Target, a tetratricopeptide repeat protein from Nostoc sp. (possibly one domain of it): FLNYRQGNHKLAIADFNQALQINPNLADAYGNRGLAEYALGDRKNAINDLEQAASLFQRQGDTLRYKQTQALLEQIQP

Starting design, a 94-residue minibinder: SALDEIKLYLMILAFLFSQDEELERKAGKKLAEAQKAADKADDPDDEELRKKVRKLIKSVRKNSNPKLPNADLIADATERIAELIGDADDDDDD

Predicted structure:
């Protein structure tokens, strides 16, 4: 991996992509990737990833993070 | 509105804090107090909101771990909140 002075959000997305290749059920990685995509202005991908994170939190019984993720989705959707 | 954006980035921090037990332990109460103050405020210039947000920002900057995968997201959300309340320094804001 190369460390250099480019957008940190693109590097973060690459790290989350790698984590998801190892564990595709990692709800935190979907949520974090969604937030990085939102910061880059990629609203469609951000919504898709946050929805996936919410689904996983709900199935895992993590009610707190599910509610947090739903609240984020409400703020960034029309 | 700037107040709505402050609330959004506080929610983003809350999501990110849940992944960092040390940061949640060190700054979690300050985050909760900032969220409460934001819910009560009428505008971003509310003094209680500014006070709670300043304490939160200082704690996040002091206690965040740059080696964690979400460190850049935490830093970005923190700086956006600082910009939205107009807090550029620690001496004279005006």
């Amino acid at each position: 991996f190369l460390n250099y002075r480019q957008g940190n959000h693109k590097l973060a997305i690459a790290d989350f992509n790698q984590a998801l290749q190892i564990n595709p059920n990692l709800a935190d990685a979907y949520g974090n990737r969604g937030l990085a995509e939102y910061a880059l202005g990629d609203r469609k991908n951000a919504i898709n990833d946050l929805e996936q994170a919410a689904s996983l939190f709900q199935r895992q019984g993590d009610t707190l993070r599910y509610k947090q993720t739903q609240a984020l989705l409400e703020q960034i959707q029309p | 509105s700037a107040l709505d954006e402050i609330k959004l980035y506080l929610m983003i921090l809350a999501f990110l804090f849940s992944q960092d037990e040390e940061l949640e332990r060190k700054a979690g109460k300050k985050l909760a107090e900032a969220q409460k103050a934001a819910d009560k405020a009428d505008d971003p210039d509310d003094e209680e909101l500014r006070k709670k947000v300043r304490k939160l920002i200082k704690s996040v900057r002091k206690n965040s771990n740059p080696k964690l995968p979400n460190a850049d997201l935490i830093a970005d959300a923190t700086e956006r909140i600082a910009e939205l309340i107009g807090d550029a320094d620690d001496d004279d804001d005006d």

The site lies along the target's helices. Binder helix 1 covers a largely nonpolar patch including target Leu35, Phe57 and Leu72, while helix 4 lies near target Asn8, His9 and Phe16. All structures and binding changes here are computed, reflecting how a model rates each predicted interface, and none is measured.

## Variant 1

Q: What follows from changing binder Ser18 to Asp, Pro69 to His and Leu73 to Asn?

A: Predicted binding is reduced, so the starting design remains the current lead. Asp18 forms a salt bridge with target Arg65, and His69 rests against target Phe16. Leu73 fills a hollow lined by target Phe16, Asn32, Leu35 and Ala36, whereas Asn73 hydrogen-bonds to the backbone there and loses Phe16. A polar group in this greasy spot may cost more than the new bonds repay.

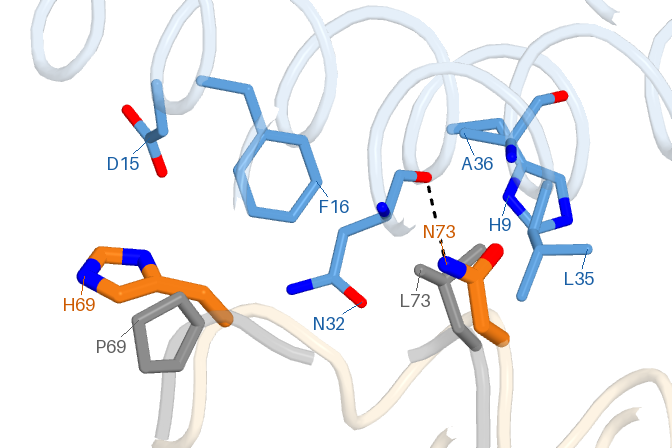
Leu73 to Asn and Pro69 to His near target Phe16, Asn32, Leu35 and Ala36, with old side chains gray, new ones orange and target residues blue. Here and below, any dashes link polar atoms that lie close in one sampled model; the text follows the consensus of the predictions, so the two can differ.

## Variant 2

Q: How does the binder fare with Leu16 to Tyr and Gln19 to Asn, both in helix 1?

A: Predicted affinity decreases, and neither is kept. Tyr16 meets target Leu35 as leucine does. Gln19 lies against target Asp28 and hydrogen-bonds to Asn32, but the shorter Asn19 bonds to target Arg65 instead. Binder Leu73 also shifts from target Leu35 toward Ala12. Glutamine's reach may matter here.

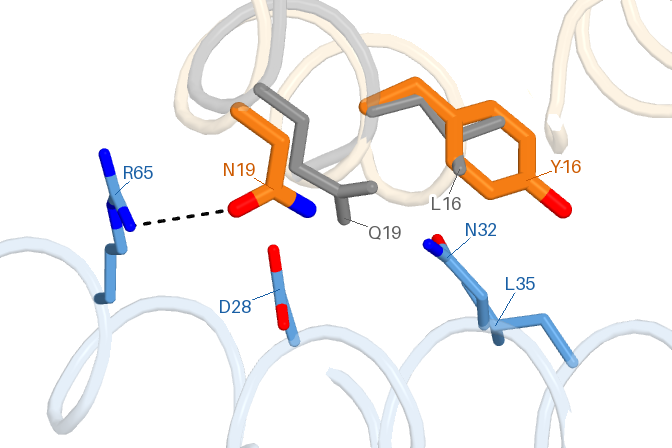
Gln19 to Asn and Leu16 to Tyr beside target Asp28, Asn32, Leu35 and Arg65.

## Variant 3

Q: What about Tyr9 to Trp, Ala14 to Asn and Asp76 to Ile?

A: Predicted binding is essentially unchanged, and the lead stays. Trp9 makes fuller contact with target Tyr38, Asn14 lacks alanine's backbone hydrogen bond to target Gln68, and Ile76 sits against target His9 just as aspartate does. These positions may be tolerant, or a gain and a loss may cancel.

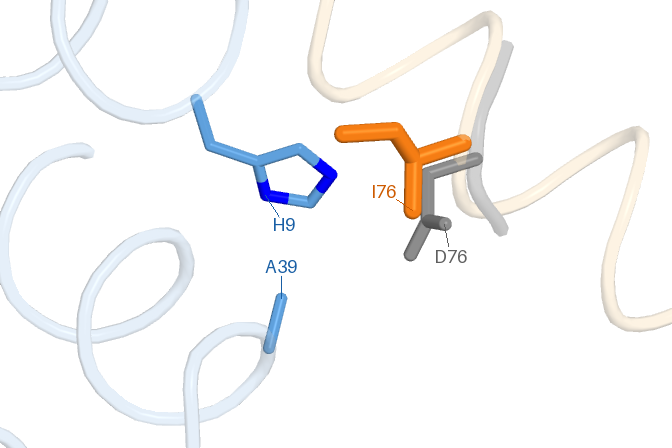
Asp76 to Ile near target His9 and Ala39.

## Variant 4

Q: What happens with Phe15 to Ala in helix 1 and Leu73 to Thr in helix 4?

A: Predicted affinity decreases sharply, and the pair is dropped. The model cannot place this binder reliably, so its contacts are unknown. In the lead, Phe15 nestles among target Gly31, Leu35, Phe57 and Leu72, while Leu73 fills the neighboring hollow. Shrinking both probably removes much of the buried nonpolar surface.

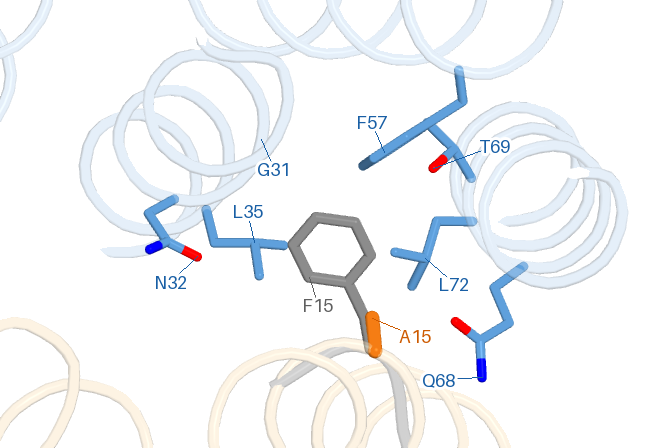
Phe15 to Ala, laid onto the earlier design's pose, among target Gly31, Leu35, Phe57 and Leu72.

## Variant 5

Q: Do Met11 to Leu and Asp72 to Val change the prediction?

A: Predicted binding is improved, and this becomes the current lead. Leu11 keeps methionine's contacts with target Ala71 and Gln75, and Val72 keeps aspartate's with target Asn8. Binder Arg80 now sits near the similarly charged target Arg5. The contacts do not explain the gain, though a less flexible side chain at 11 or an uncharged one at 72 could contribute.

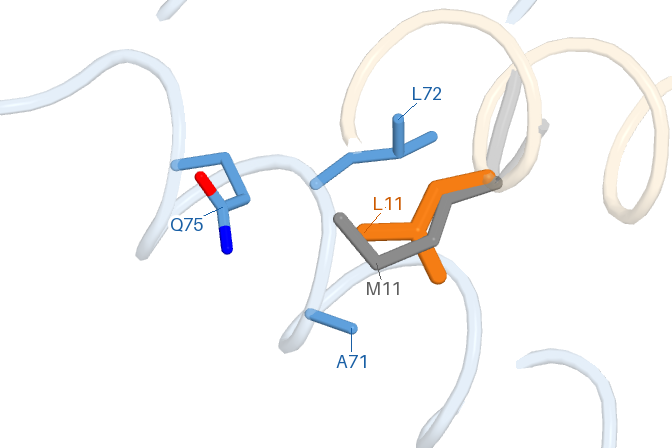
Met11 to Leu beside target Ala71, Leu72 and Gln75.

## Variant 6

Q: What is the effect of Asp4 to Lys, Asn70 to Lys and Leu73 to Ile?

A: Predicted affinity increases, and all three join the current lead. The lysines only graze the target, and Ile73 has the same partners as leucine. Binder Pro69, however, now settles onto target Ala12, Asp15 and Phe16, while binder Leu16 leaves target Leu35. Helix 4 may be better seated, though no single replacement can take the credit.

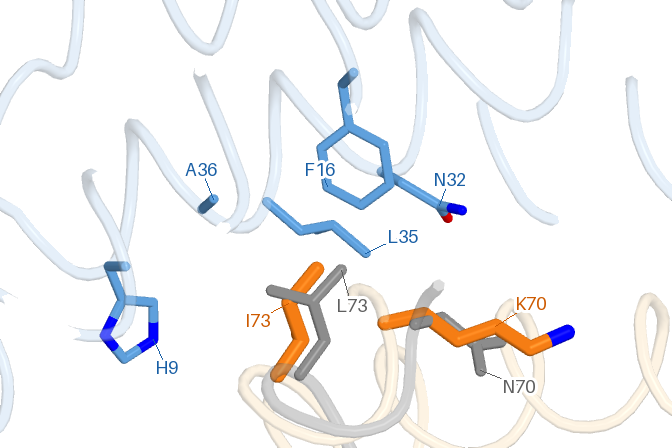
Leu73 to Ile and Asn70 to Lys near target Phe16, Asn32, Leu35 and Ala36.

## Variant 7

Q: How do Leu16 to Lys and Lys70 to Met compare with the lead?

A: They are expected to hurt badly and are discarded. Lys16 gains a hydrogen bond to target Asn32, but Met70 has no consistent partner, and binder Pro69 and Ile73 both lose target Phe16. That loosening of helix 4 is a plausible cause, as is a charge placed beside the nonpolar patch.

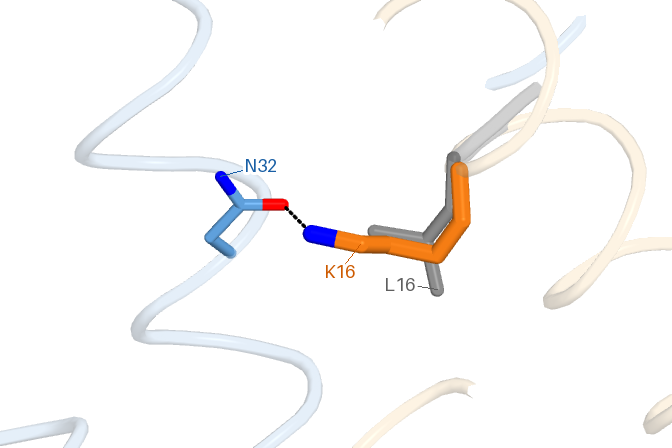
Leu16 to Lys next to target Asn32.

## Variant 8

Q: What comes of Ser18 to Ala, Pro69 to Arg and Arg80 to Ile?

A: Predicted binding is reduced, leaving the lead in place. Ala18 trades serine's hydrogen bonds to target Arg65 and Gln68 for simple contact with Arg65. Ile80 removes the like-charge pairing with target Arg5. Arg69 keeps target Asp15 but loses Ala12 and Phe16, suggesting that proline's compact ring fits this surface better than a long, charged chain.

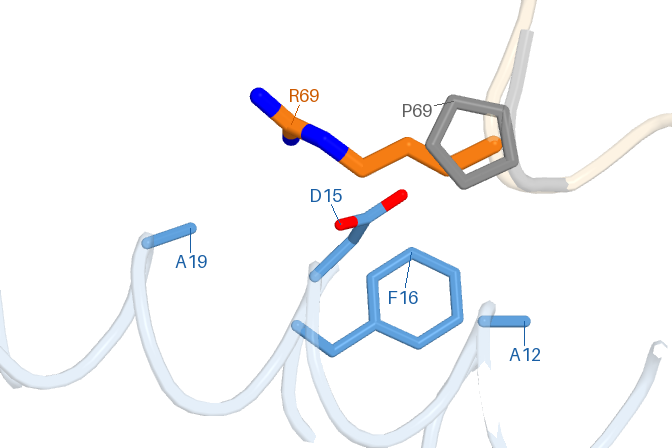
Pro69 to Arg near target Ala12, Asp15 and Phe16.

## Variant 9

Q: Suppose the lead takes Leu16 to Tyr, Lys70 to Arg and Ile73 to Val?

A: Predicted affinity decreases steeply, so none is retained. Tyr16 presses against target Asn32 and Leu35, and Arg70 merely brushes target Phe16. Val73 holds target Leu35 and Ala36 and picks up His9, but loses Phe16 and Asn32. One carbon smaller than isoleucine, it probably underfills the hollow, although tyrosine at 16 also appears in the unfavorable variant 2.

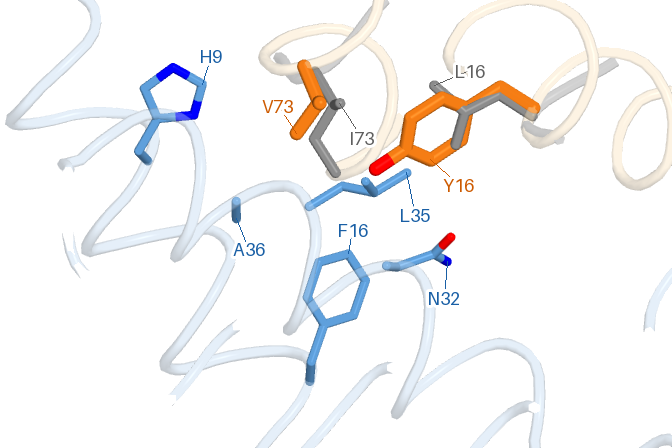
Ile73 to Val and Leu16 to Tyr near target Phe16, Asn32, Leu35 and Ala36.

## Variant 10

Q: Where do Gln19 to Glu, Val72 to Ala and Ile73 to Val leave the design?

A: This set is expected to hurt, and the lead stands. Glu19 preserves the hydrogen bond to target Asn32 but puts a negative charge beside target Asp28. Ala72 loses target His9, and Val73 again misses target Phe16 and Asn32. Repulsion and thinner packing may both contribute.

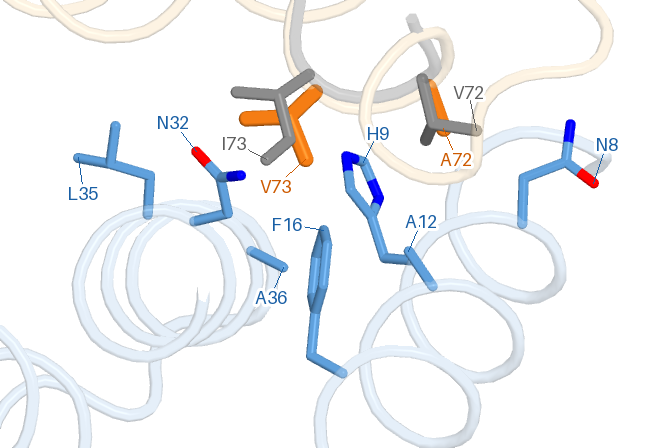
Ile73 to Val and Val72 to Ala near target Asn8, His9, Phe16 and Leu35.

## Variant 11

Q: What is predicted for Phe15 to Leu, Gln19 to Thr and Ile73 to Tyr?

A: Predicted binding is greatly reduced, and the variant is set aside. No trustworthy arrangement of the complex emerges, so any explanation is tentative. Leucine may underfill the pocket by target Phe57, threonine may fall short of target Asn32, and tyrosine may crowd the hollow by target Ala36.

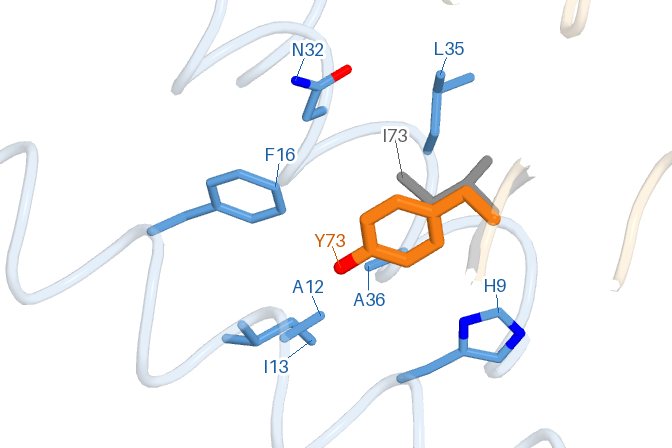
Ile73 to Tyr near target His9, Phe16, Leu35 and Ala36.

## Variant 12

Q: How does the model respond to Leu8 to Ile, Leu11 to Trp and Val72 to Arg?

A: A large decrease in predicted affinity rules these out. Ile8 adds contact with target Gln75, Trp11 reaches target Gln68, and Arg72 leaves target Asn8 and His9 for target Leu11 and a salt bridge with Asp15. Meanwhile, binder Phe15 loses target Leu72, and binder Ala14 and Ser18 lose hydrogen bonds to target Gln68 and Arg65, respectively. The bulky tryptophan may be prying helix 1 from its seat.

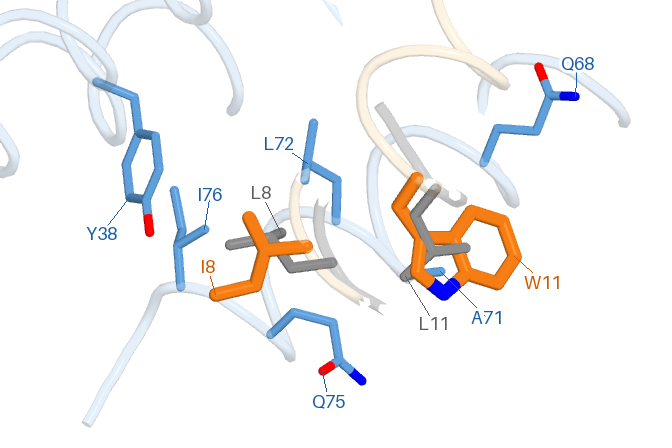
Leu8 to Ile and Leu11 to Trp near target Tyr38, Gln68, Ala71 and Gln75.

## Variant 13

Q: What do Leu16 to Asn, Ser18 to Asn and Gln19 to Thr do together?

A: Predicted binding is reduced, and the lead is retained. Asn16 hydrogen-bonds to target Asn32, while Thr19 loses glutamine's bond to that residue. Asn18 still bonds to target Gln68 but only rests against Arg65, and binder Ala14 loses its backbone bond to Gln68. The rearranged polar network apparently fails to replace the original.

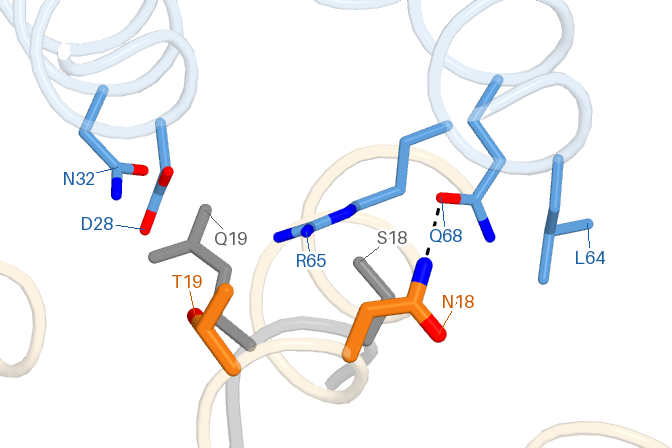
Ser18 to Asn and Gln19 to Thr near target Asp28, Asn32, Arg65 and Gln68.

## Variant 14

Q: What results from Phe17 to Leu, Ser18 to Ala and, in the terminal loop, Asp94 to Asn?

A: These are expected to help, and they enter the current lead. Positions 17 and 94 have no lasting target contact before or after. Ala18 gives up serine's hydrogen bonds and lies against target Arg65, while binder Phe15 gains a backbone hydrogen bond to Arg65 and binder Leu16 regains target Leu35. Helix-favoring alanine may allow a closer fit. The same shifts occur in variant 8, whose loss therefore more likely stems from position 69 or 80.

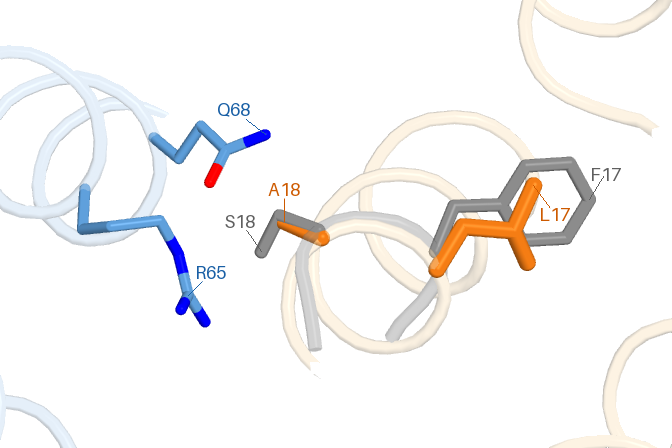
Ser18 to Ala and Phe17 to Leu near target Arg65 and Gln68.

## Variant 15

Q: What if the binder carries Leu8 to Glu, Phe15 to Leu and Arg80 to Glu?

A: Predicted affinity decreases markedly, so the lead stays. Glu80 turns the like-charge pairing with target Arg5 into a salt bridge, and Glu8 hydrogen-bonds to target Tyr38 but loses Ile76. Leu15 retains only target Leu35, giving up Gly31, Phe57, Leu72 and the backbone bond to Arg65. The underfilled pocket probably outweighs the polar gains, consistent with variants 4 and 11.

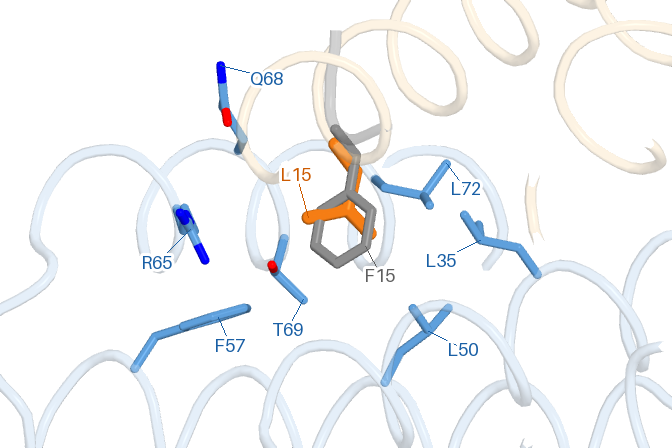
Phe15 to Leu among target Leu35, Phe57, Arg65 and Leu72.

## Variant 16

Q: How do Leu8 to Trp, Leu11 to Met and Ala14 to Leu perform?

A: Predicted binding is about the same, and they are not adopted. Trp8 spreads onto target Leu72 and Gln75, Met11 also reaches Gln75, and Leu14 touches target Gln68 without alanine's backbone bond. Binder Ile12 loses target Leu72, and binder Leu16 loses target Leu35. Extra contact at the edge seems to be offset nearer the center.

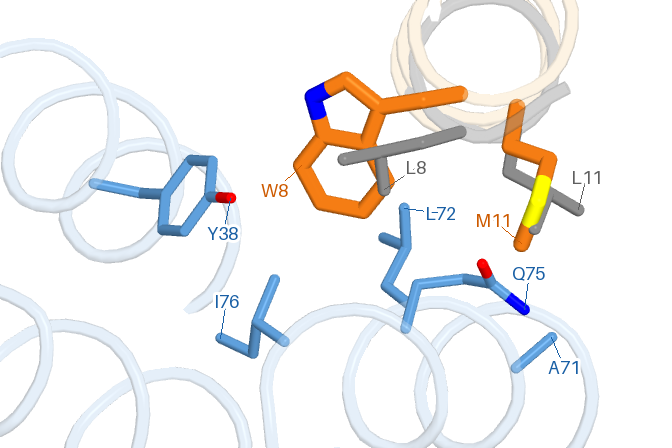
Leu8 to Trp and Leu11 to Met near target Tyr38, Leu72, Gln75 and Ile76.

## The resulting design

Variant 14 is the best overall and also carries the replacements of variants 5 and 6. Its interface is confidently modelled, and its predicted binding is greatly improved over the start.

Final sequence: SALKEIKLYLLILAFLLAQDEELERKAGKKLAEAQKAADKADDPDDEELRKKVRKLIKSVRKNSNPKLPKAVIIADATERIAELIGDADDDDDN

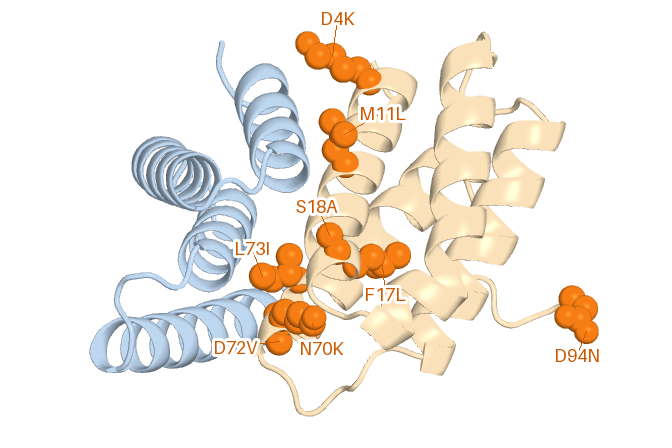
The final complex, with the target pale blue, the binder pale orange and side chains that differ from the start as orange spheres.

## What this target wants

The predictions favor two nonpolar anchors, though replacements always come in groups and individual roles are inferred. Binder position 15 suits phenylalanine, which spans target Gly31, Leu35, Phe57 and Leu72. Position 73 suits isoleucine or leucine, reaching from target Phe16 to Leu35 and Ala36.

Around these, the favored binder has aliphatic Leu8, Leu11, Ile12 and Leu16 along helix 1, small Ala18 against target Arg65, and neutral Gln19 bonding to target Asn32. On helix 4, compact Pro69 covers target Ala12 and Phe16, and Val72 meets target Asn8 and His9. Binder positions 9, 14 and 76 appear more tolerant.

The predictions argue against shrinking either anchor, putting polar or aromatic residues at 16 or 73, shortening or charging Gln19, and placing tryptophan at 11 or arginine at 69 or 72. Every variant in which a replacement brings a new salt bridge has lower predicted affinity, so preserving the nonpolar fit appears to come first.